# Mutating a minibinder against a Flavobacterium lipoprotein

Target, a lipoprotein from Flavobacterium: MKNGILYFTFLILFSCGNQPYELRFDKYEDLKETTNPRIKGWFPNIINSDSYDLRSDSHLNICDFVKFSYSENQSYDSIFLKNPKVTVASFQQKIKENENLKPKWFPNSEEINLNDFEIVLADGFDVARKKSTKEIFCICNPYRFPIR

Starting binder: MSEEEREREREEALRELARRYREGESFSARSILESYTPYQPRYIVRRFGVSPNPSFEELERLFRRAARELVEEEQ

A model of the two together, with the target as the first chain:
Amino acid sequence: MKNGILYFTFLILFSCGNQPYELRFDKYEDLKETTNPRIKGWFPNIINSDSYDLRSDSHLNICDFVKFSYSENQSYDSIFLKNPKVTVASFQQKIKENENLKPKWFPNSEEINLNDFEIVLADGFDVARKKSTKEIFCICNPYRFPIR
Amino acid sequence: MSEEEREREREEALRELARRYREGESFSARSILESYTPYQPRYIVRRFGVSPNPSFEELERLFRRAARELVEEEQ
């Protein structure tokens, strides 16, 4: 009887908190072809057909987190060549400001460094590529969705 | 996104809430978010809400209340 009461209390404690609006797509085609075109706006517009394992966690008027993987570095080289650079310090600061909302799959600020990451500004997101693992991580610019 | 486009999206967002209220359709947050653009729920929260990042339960209550107010003010 006491164990049942403890179990119930334990469940309540783990259920508390705000959940982000989560989107998950296994393949680029799932994002492109099978969803309402409006849902694509939750992701930056740079995502191409080489991409997979796409995810978005949105905390409405606070921040958005995006992650996806890709197969070949060449598929994204032009994005990181053509777009304005973002400093490591600036990207780290944006992560740190939103630490309480950050999903576990998004890197901690101390994991971001010049040796492993290229960072640019694209489609209102700070976009960081880790070439060694072929992963891209995006975090919102706070003004990506102007109120007016 | 142009001001004309934002105005159209605002009108569409309000119309959808009013429609759900009149037709007795669900106000589950996930269902409404799936029908919205990324701008629309942010606009509704800013116009009718008190928190910038409400929970899904808070969103459902907010959407239902906003819809009720919109329909009742049409009377």

All structures and binding effects were computed rather than measured.

## Round 1: R6E/R10L/T37S

R6E/R10L/T37S brought a steep decline in predicted affinity from the starting design. Binder R6 had hydrogen-bonded to the backbone of target R148, binder R10 had grazed that residue, and binder T37 had packed against target R38. The variant could not be placed reliably, and the three effects could not be separated.

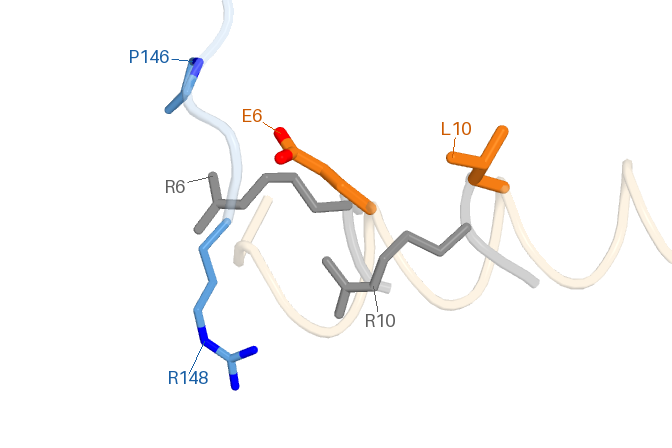
R6E and R10L overlaid on the earlier pose near target P146 and R148, with old side chains gray, new ones orange and target residues blue. The close-ups each come from a single predicted structure, whose polar contacts are dashed; the text follows the consensus of the predictions, so the two can differ.

## Round 2: L33V

L33V left the binder much weaker in the prediction. L33, in helix 2, had rested against target Y21, and with valine no dependable pose emerged. Valine is also hydrophobic, but it is shorter and less suited to helices, so it may have failed to reach the ring.

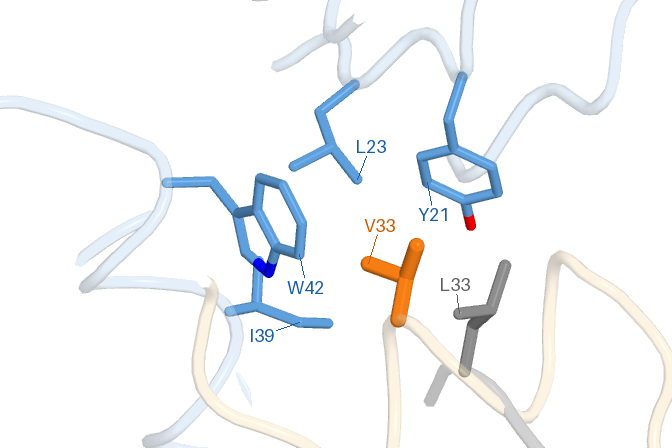
L33V with target Y21, L23, I39 and W42.

## Round 3: R42K

R42K is worth a look because it improved predicted binding, and it became the working design. Like arginine, the lysine in helix 3 packed against target W42, L60, N61 and F145, hydrogen-bonded to the L60 backbone and formed a salt bridge with D64. It gave up a hydrogen bond to target S58 and gained one from its own backbone to N61.

Binder P52 also began packing on target N61, while binder N53 lost a hydrogen bond to the target L60 backbone. The slimmer lysine perhaps fitted this partly hydrophobic site better while preserving the charge pair.

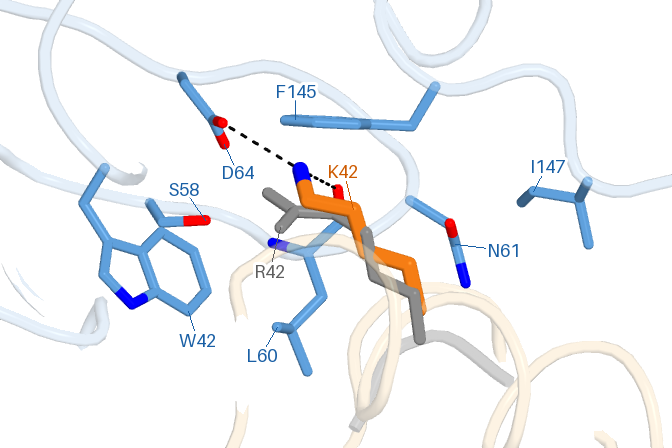
R42K among target W42, S58, L60, N61, D64, F145 and I147.

## Round 4: R10E

At a glance, R10E seemed to hurt modelled binding badly. Binder R10, in helix 1, had no persistent contact with the target, yet reversing its charge left the complex without a credible pose. The contacts did not explain this.

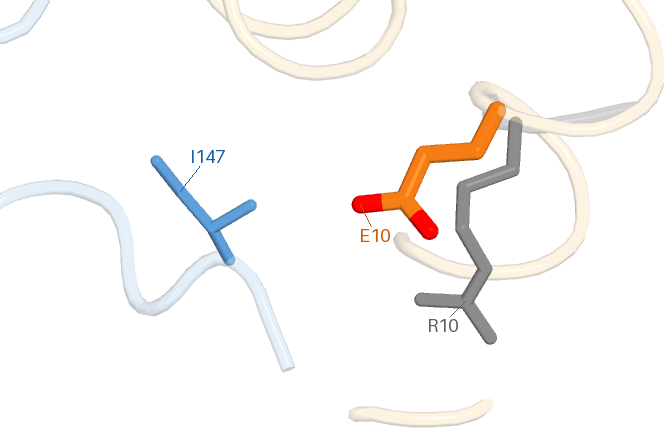
R10E overlaid on the earlier pose, with target I147.

## Round 5: K42G/Y43N/F56Y

One would expect the K42G/Y43N/F56Y variant to bind far more weakly than the working design. No reliable pose was found. Glycine removed the side chain that paired with target D64, and it tends to destabilize helices. However, binder Y43 had brushed target I147 and binder F56 had packed on target P20 and Y21, so any of the three could have contributed.

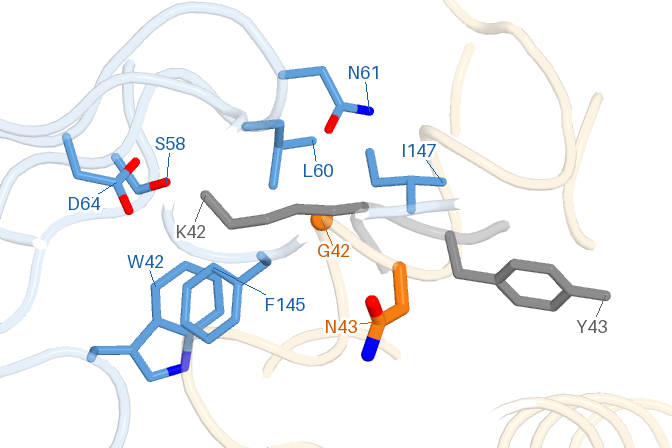
K42G and Y43N overlaid on the earlier pose, with target W42, D64 and I147 among the residues shown.

## Round 6: T37S

With T37S, predicted affinity fell far below that of the working design. T37, in the loop before helix 3, had packed against target R38, whereas the serine variant had no trustworthy placement. Serine keeps the hydroxyl but lacks the methyl group, suggesting that this small nonpolar group supported the contact or the loop's shape.

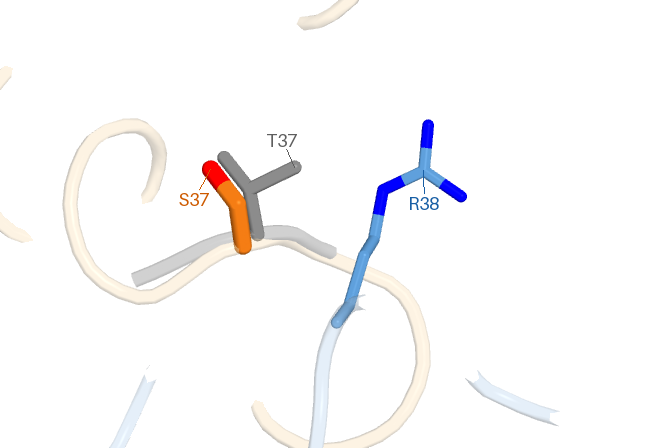
T37S beside target R38.

## Round 7: R6Y/R20L/Y36W

R6Y/R20L/Y36W made the binder a stronger one in the prediction, and all three mutations were carried forward. In helix 1, R6 had by now been packing on target P146, and tyrosine reached both P146 and F145. Binder position 20 had no lasting target contact before or after. Loop position 36 stayed peripheral, grazing target N36 and R38 instead of R38 and W42.

Binder Y39 also gained packing on target P146, while binder P41 lost contact with target L60. Aromatic rings suit phenylalanine and proline surfaces, making Y6 a plausible contributor, but no mutation was tested alone.

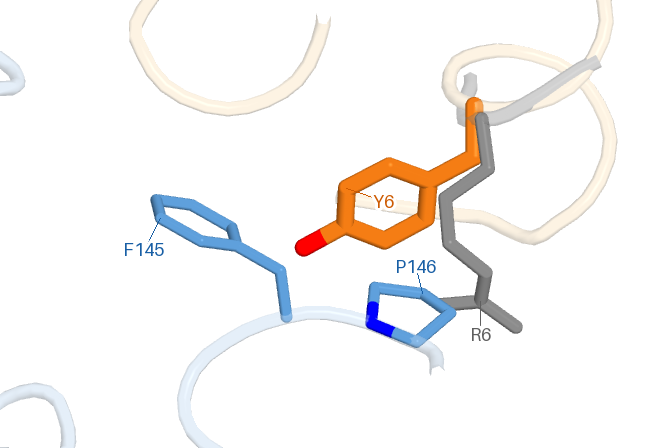
R6Y beside target F145 and P146.

## Round 8: E12W

E12W deserves a look because it severely impaired predicted binding. E12, in helix 1, had formed a salt bridge with target R38. Tryptophan is bulky and neutral, and the variant had no convincing pose, consistent with a need for negative charge opposite that arginine.

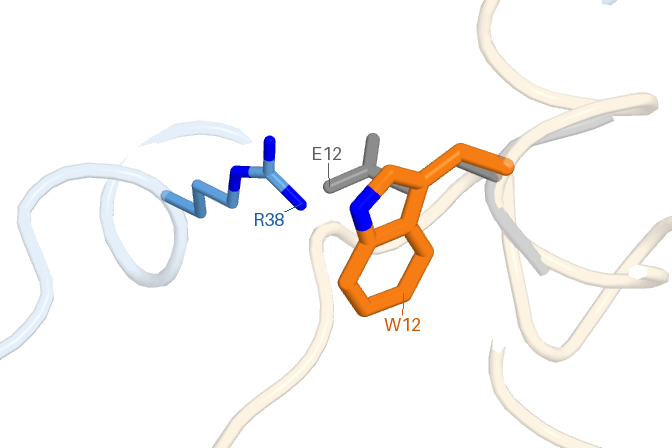
E12W overlaid on the earlier pose, with target R38.

## Round 9: P41N

On a first reading, P41N appeared very damaging to computed binding. Binder P41, in helix 3, had packed against target W42, and with asparagine the pose became uncertain. A proline ring offers a rigid, nonpolar face to tryptophan, which a flexible polar amide probably could not replace.

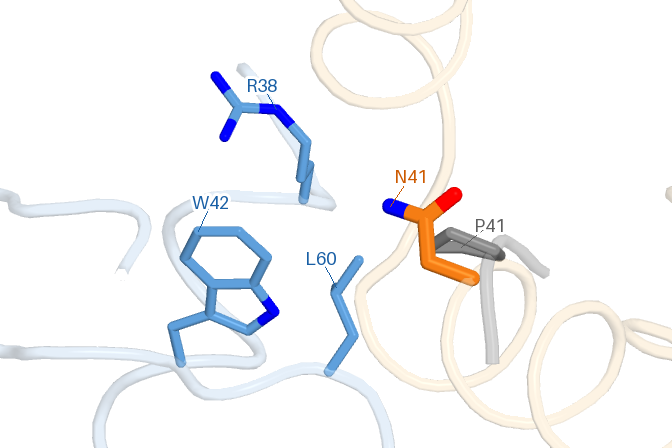
P41N with target R38, W42 and L60.

## Round 10: P38K

The P38K variant would be expected to bind much less tightly than the working design. Binder P38, at the start of helix 3, had nestled against target G41, W42 and F145. The lysine variant could not be positioned with confidence. A long, charged side chain was probably a poor match for this close, nonpolar contact.

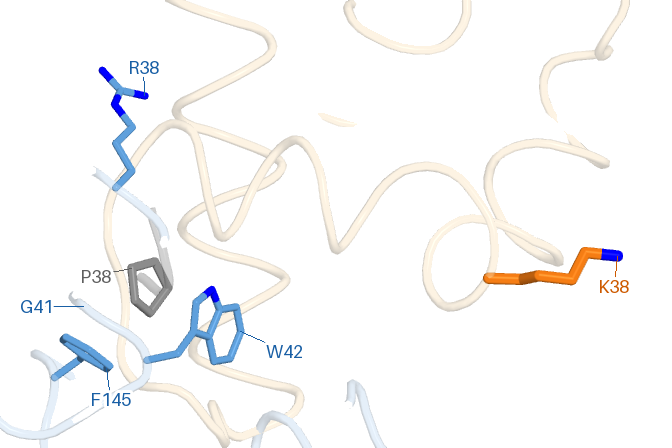
P38K overlaid on the earlier pose, with target R38, G41, W42 and F145.

## Round 11: Y6R/W36F/K42R

For Y6R/W36F/K42R, the prediction was a large drop in affinity from the working design. Binder position 6 traded packing on target F145 and P146 for packing and hydrogen bonding with R148, and position 36 remained marginal. Binder R42 kept the salt bridge to target D64 and reached S58 and P142, but no longer packed on W42 or N61.

Binder Y39 and R46 also lost contacts with target P146. Poorer coverage of the target's aromatic and proline surfaces may have mattered, though no single mutation could be blamed.

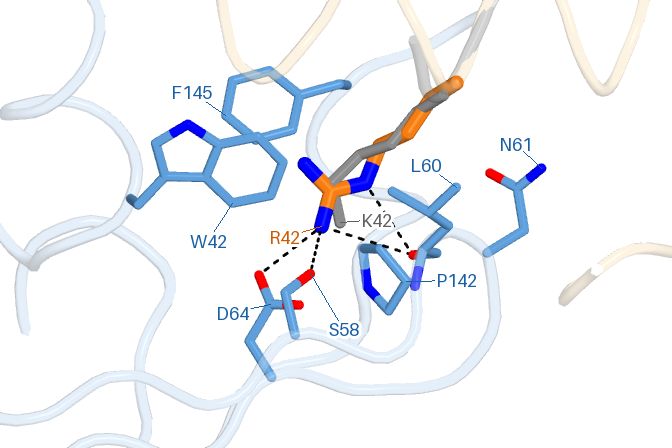
K42R among target W42, S58, L60, N61, D64, P142 and F145.

## Round 12: K42R

K42R alone left a far weaker predicted binder. Arginine packed only on target N61 and P142, losing lysine's salt bridge to D64, its hydrogen bonds and its packing on W42, L60 and F145. A few contacts formed elsewhere, but binder P38 lost target F145, Y39 lost target P146, and R46 lost its hydrogen bond to target N61.

Arginine had reached target D64 in other designs, so it could occupy this site. Together with round 3, the result suggested that lysine fitted more readily.

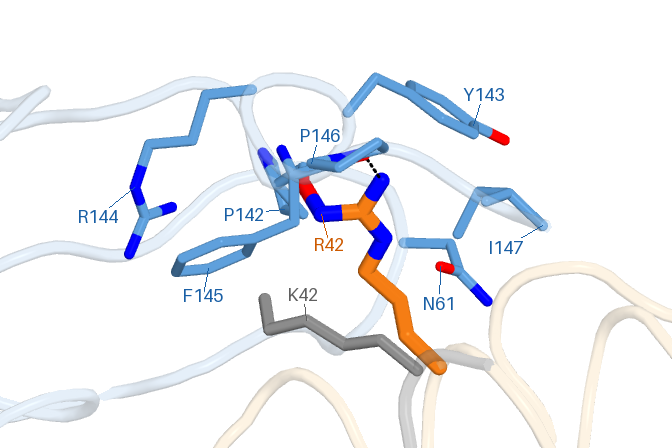
K42R with target N61 and the stretch from P142 to I147.

## Round 13: L59M

L59M merits attention because it sharply reduced modelled binding. Binder L59, in helix 4, had only skimmed target L60, and methionine packed against it more fully. Meanwhile, binder R46 lost a hydrogen bond to the backbone of target P146. These modest changes hardly explained the size of the decline, but closer local contact did not guarantee a better design.

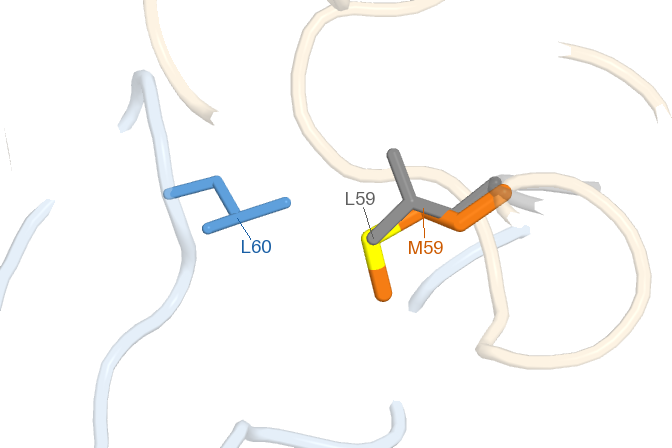
L59M beside target L60.

## Round 14: R10Y

A quick assessment of R10Y pointed to a heavy loss of predicted binding. Binder R10 had made only glancing contact with target R148, yet the tyrosine variant had no well-defined pose. As with glutamate, the contacts offered no explanation. Arginine may have been supporting the binder's own structure.

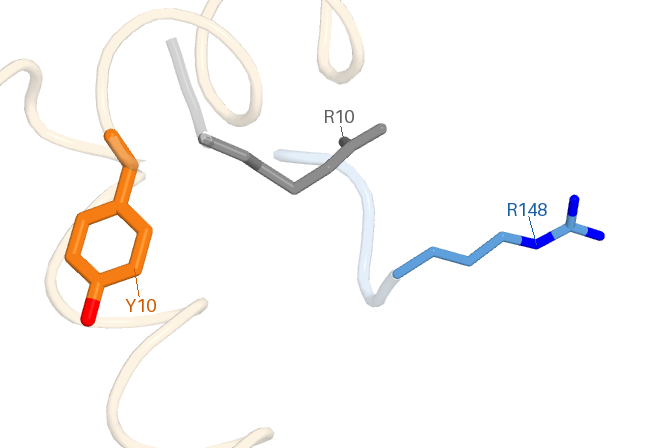
R10Y overlaid on the earlier pose, with target R148.

## Round 15: E34D

One would expect the E34D variant to bind more tightly than the working design, which it replaced. Position 34, in helix 2, kept its backbone hydrogen bond to target N36, and aspartate added a hydrogen bond to target Y21. The shorter side chain presumably held its carboxylate at a better distance from the tyrosine. Binder E3 also gained a salt bridge with target R148.

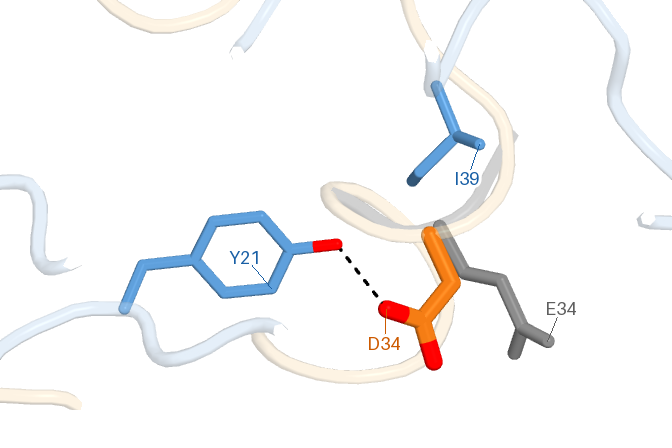
E34D with target Y21 and I39.

## Round 16: E3V/E12D/R46Y

E3V/E12D/R46Y showed a major decline in computed affinity from the working design, with no dependable pose. Valine removed the charge that paired binder E3 with target R148, aspartate shortened the side chain that paired with target R38, and tyrosine replaced an arginine packed on target I147. Their separate effects remained unknown.

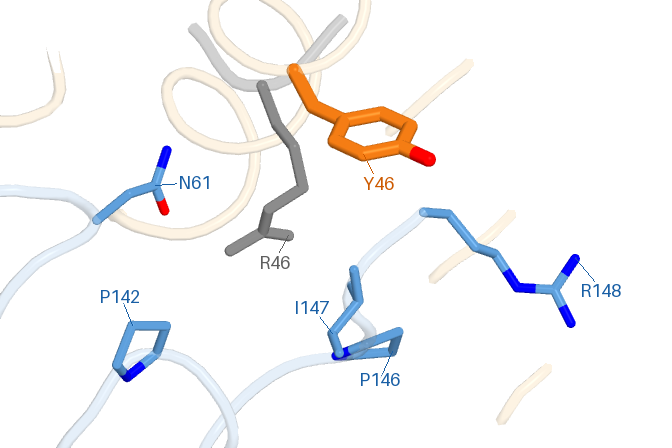
R46Y overlaid on the earlier pose, with target N61, P142, P146, I147 and R148.

## Round 17: R10K/L33A/D34K

R10K/L33A/D34K left the binder far weaker by prediction, and its placement was unresolved. Binder R10 had packed on target R148 despite their like charges. Binder L33 had packed on target Y21, and D34 had hydrogen-bonded to it. Disturbing both contacts with that tyrosine was a plausible cause, although R10K could not be excluded.

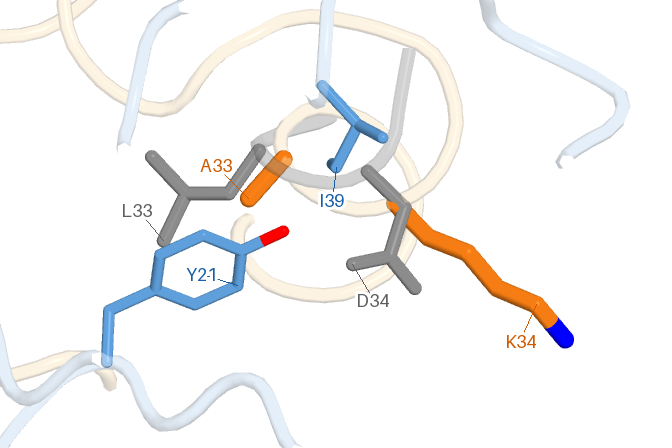
L33A and D34K overlaid on the earlier pose, with target Y21 and I39.

## Round 18: L33A/W36I/R46H

L33A/W36I/R46H is worth examining because it greatly weakened predicted binding. Binder L33 had lain against target Y21, W36 had grazed target N36, R38 and W42, and R46 had packed on target I147. No credible pose remained. Shortening L33 echoed round 2, but the three mutations were not separated.

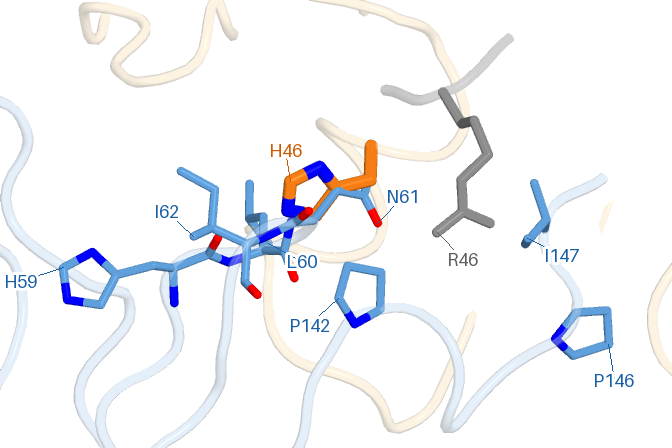
R46H overlaid on the earlier pose, with target N61, P146 and I147 among the residues shown.

## The final design

The best design came from round 15 and carried R6Y/R20L/E34D/Y36W/R42K. It had a confidently modelled interface and was predicted to bind far better than the start.

Final binder: MSEEEYEREREEALRELARLYREGESFSARSILDSWTPYQPKYIVRRFGVSPNPSFEELERLFRRAARELVEEEQ

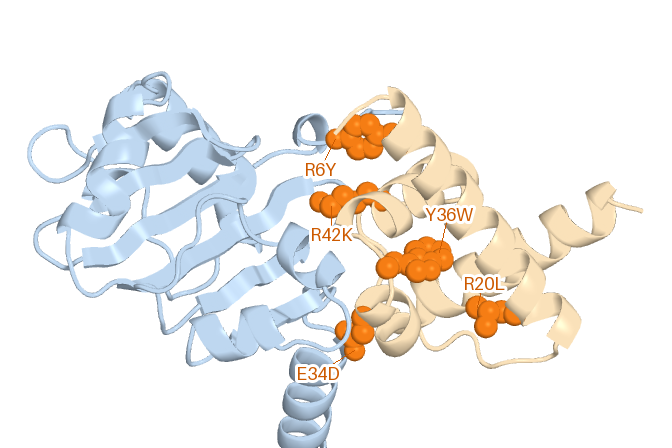
The whole final complex, with the target pale blue, the binder pale orange and the side chains that differ from the start as orange spheres.

## What the target wants

The predictions favored a compact, nonpolar contact with target W42 and F145, supplied by binder P38 and P41. Alongside them, lysine was preferred to arginine at binder position 42, packing on the same surface and pairing with target D64. Target Y21 was best served by leucine at binder position 33 and aspartate at 34, and target R38 by glutamate at 12 and threonine at 37.

The favored design also set binder Y6 and Y39 against target F145 and P146, E3 against target R148, and R46 against target I147. Binder P52 and N53 held the target segment from H59 to I62. None of these positions was varied alone, so their individual importance was less certain.

The predictions argued against shortening binder L33 or T37, putting polar side chains in place of P38 or P41, and removing the charge of E12. They also favored keeping binder R10 and L59, even though the contacts gave little reason why.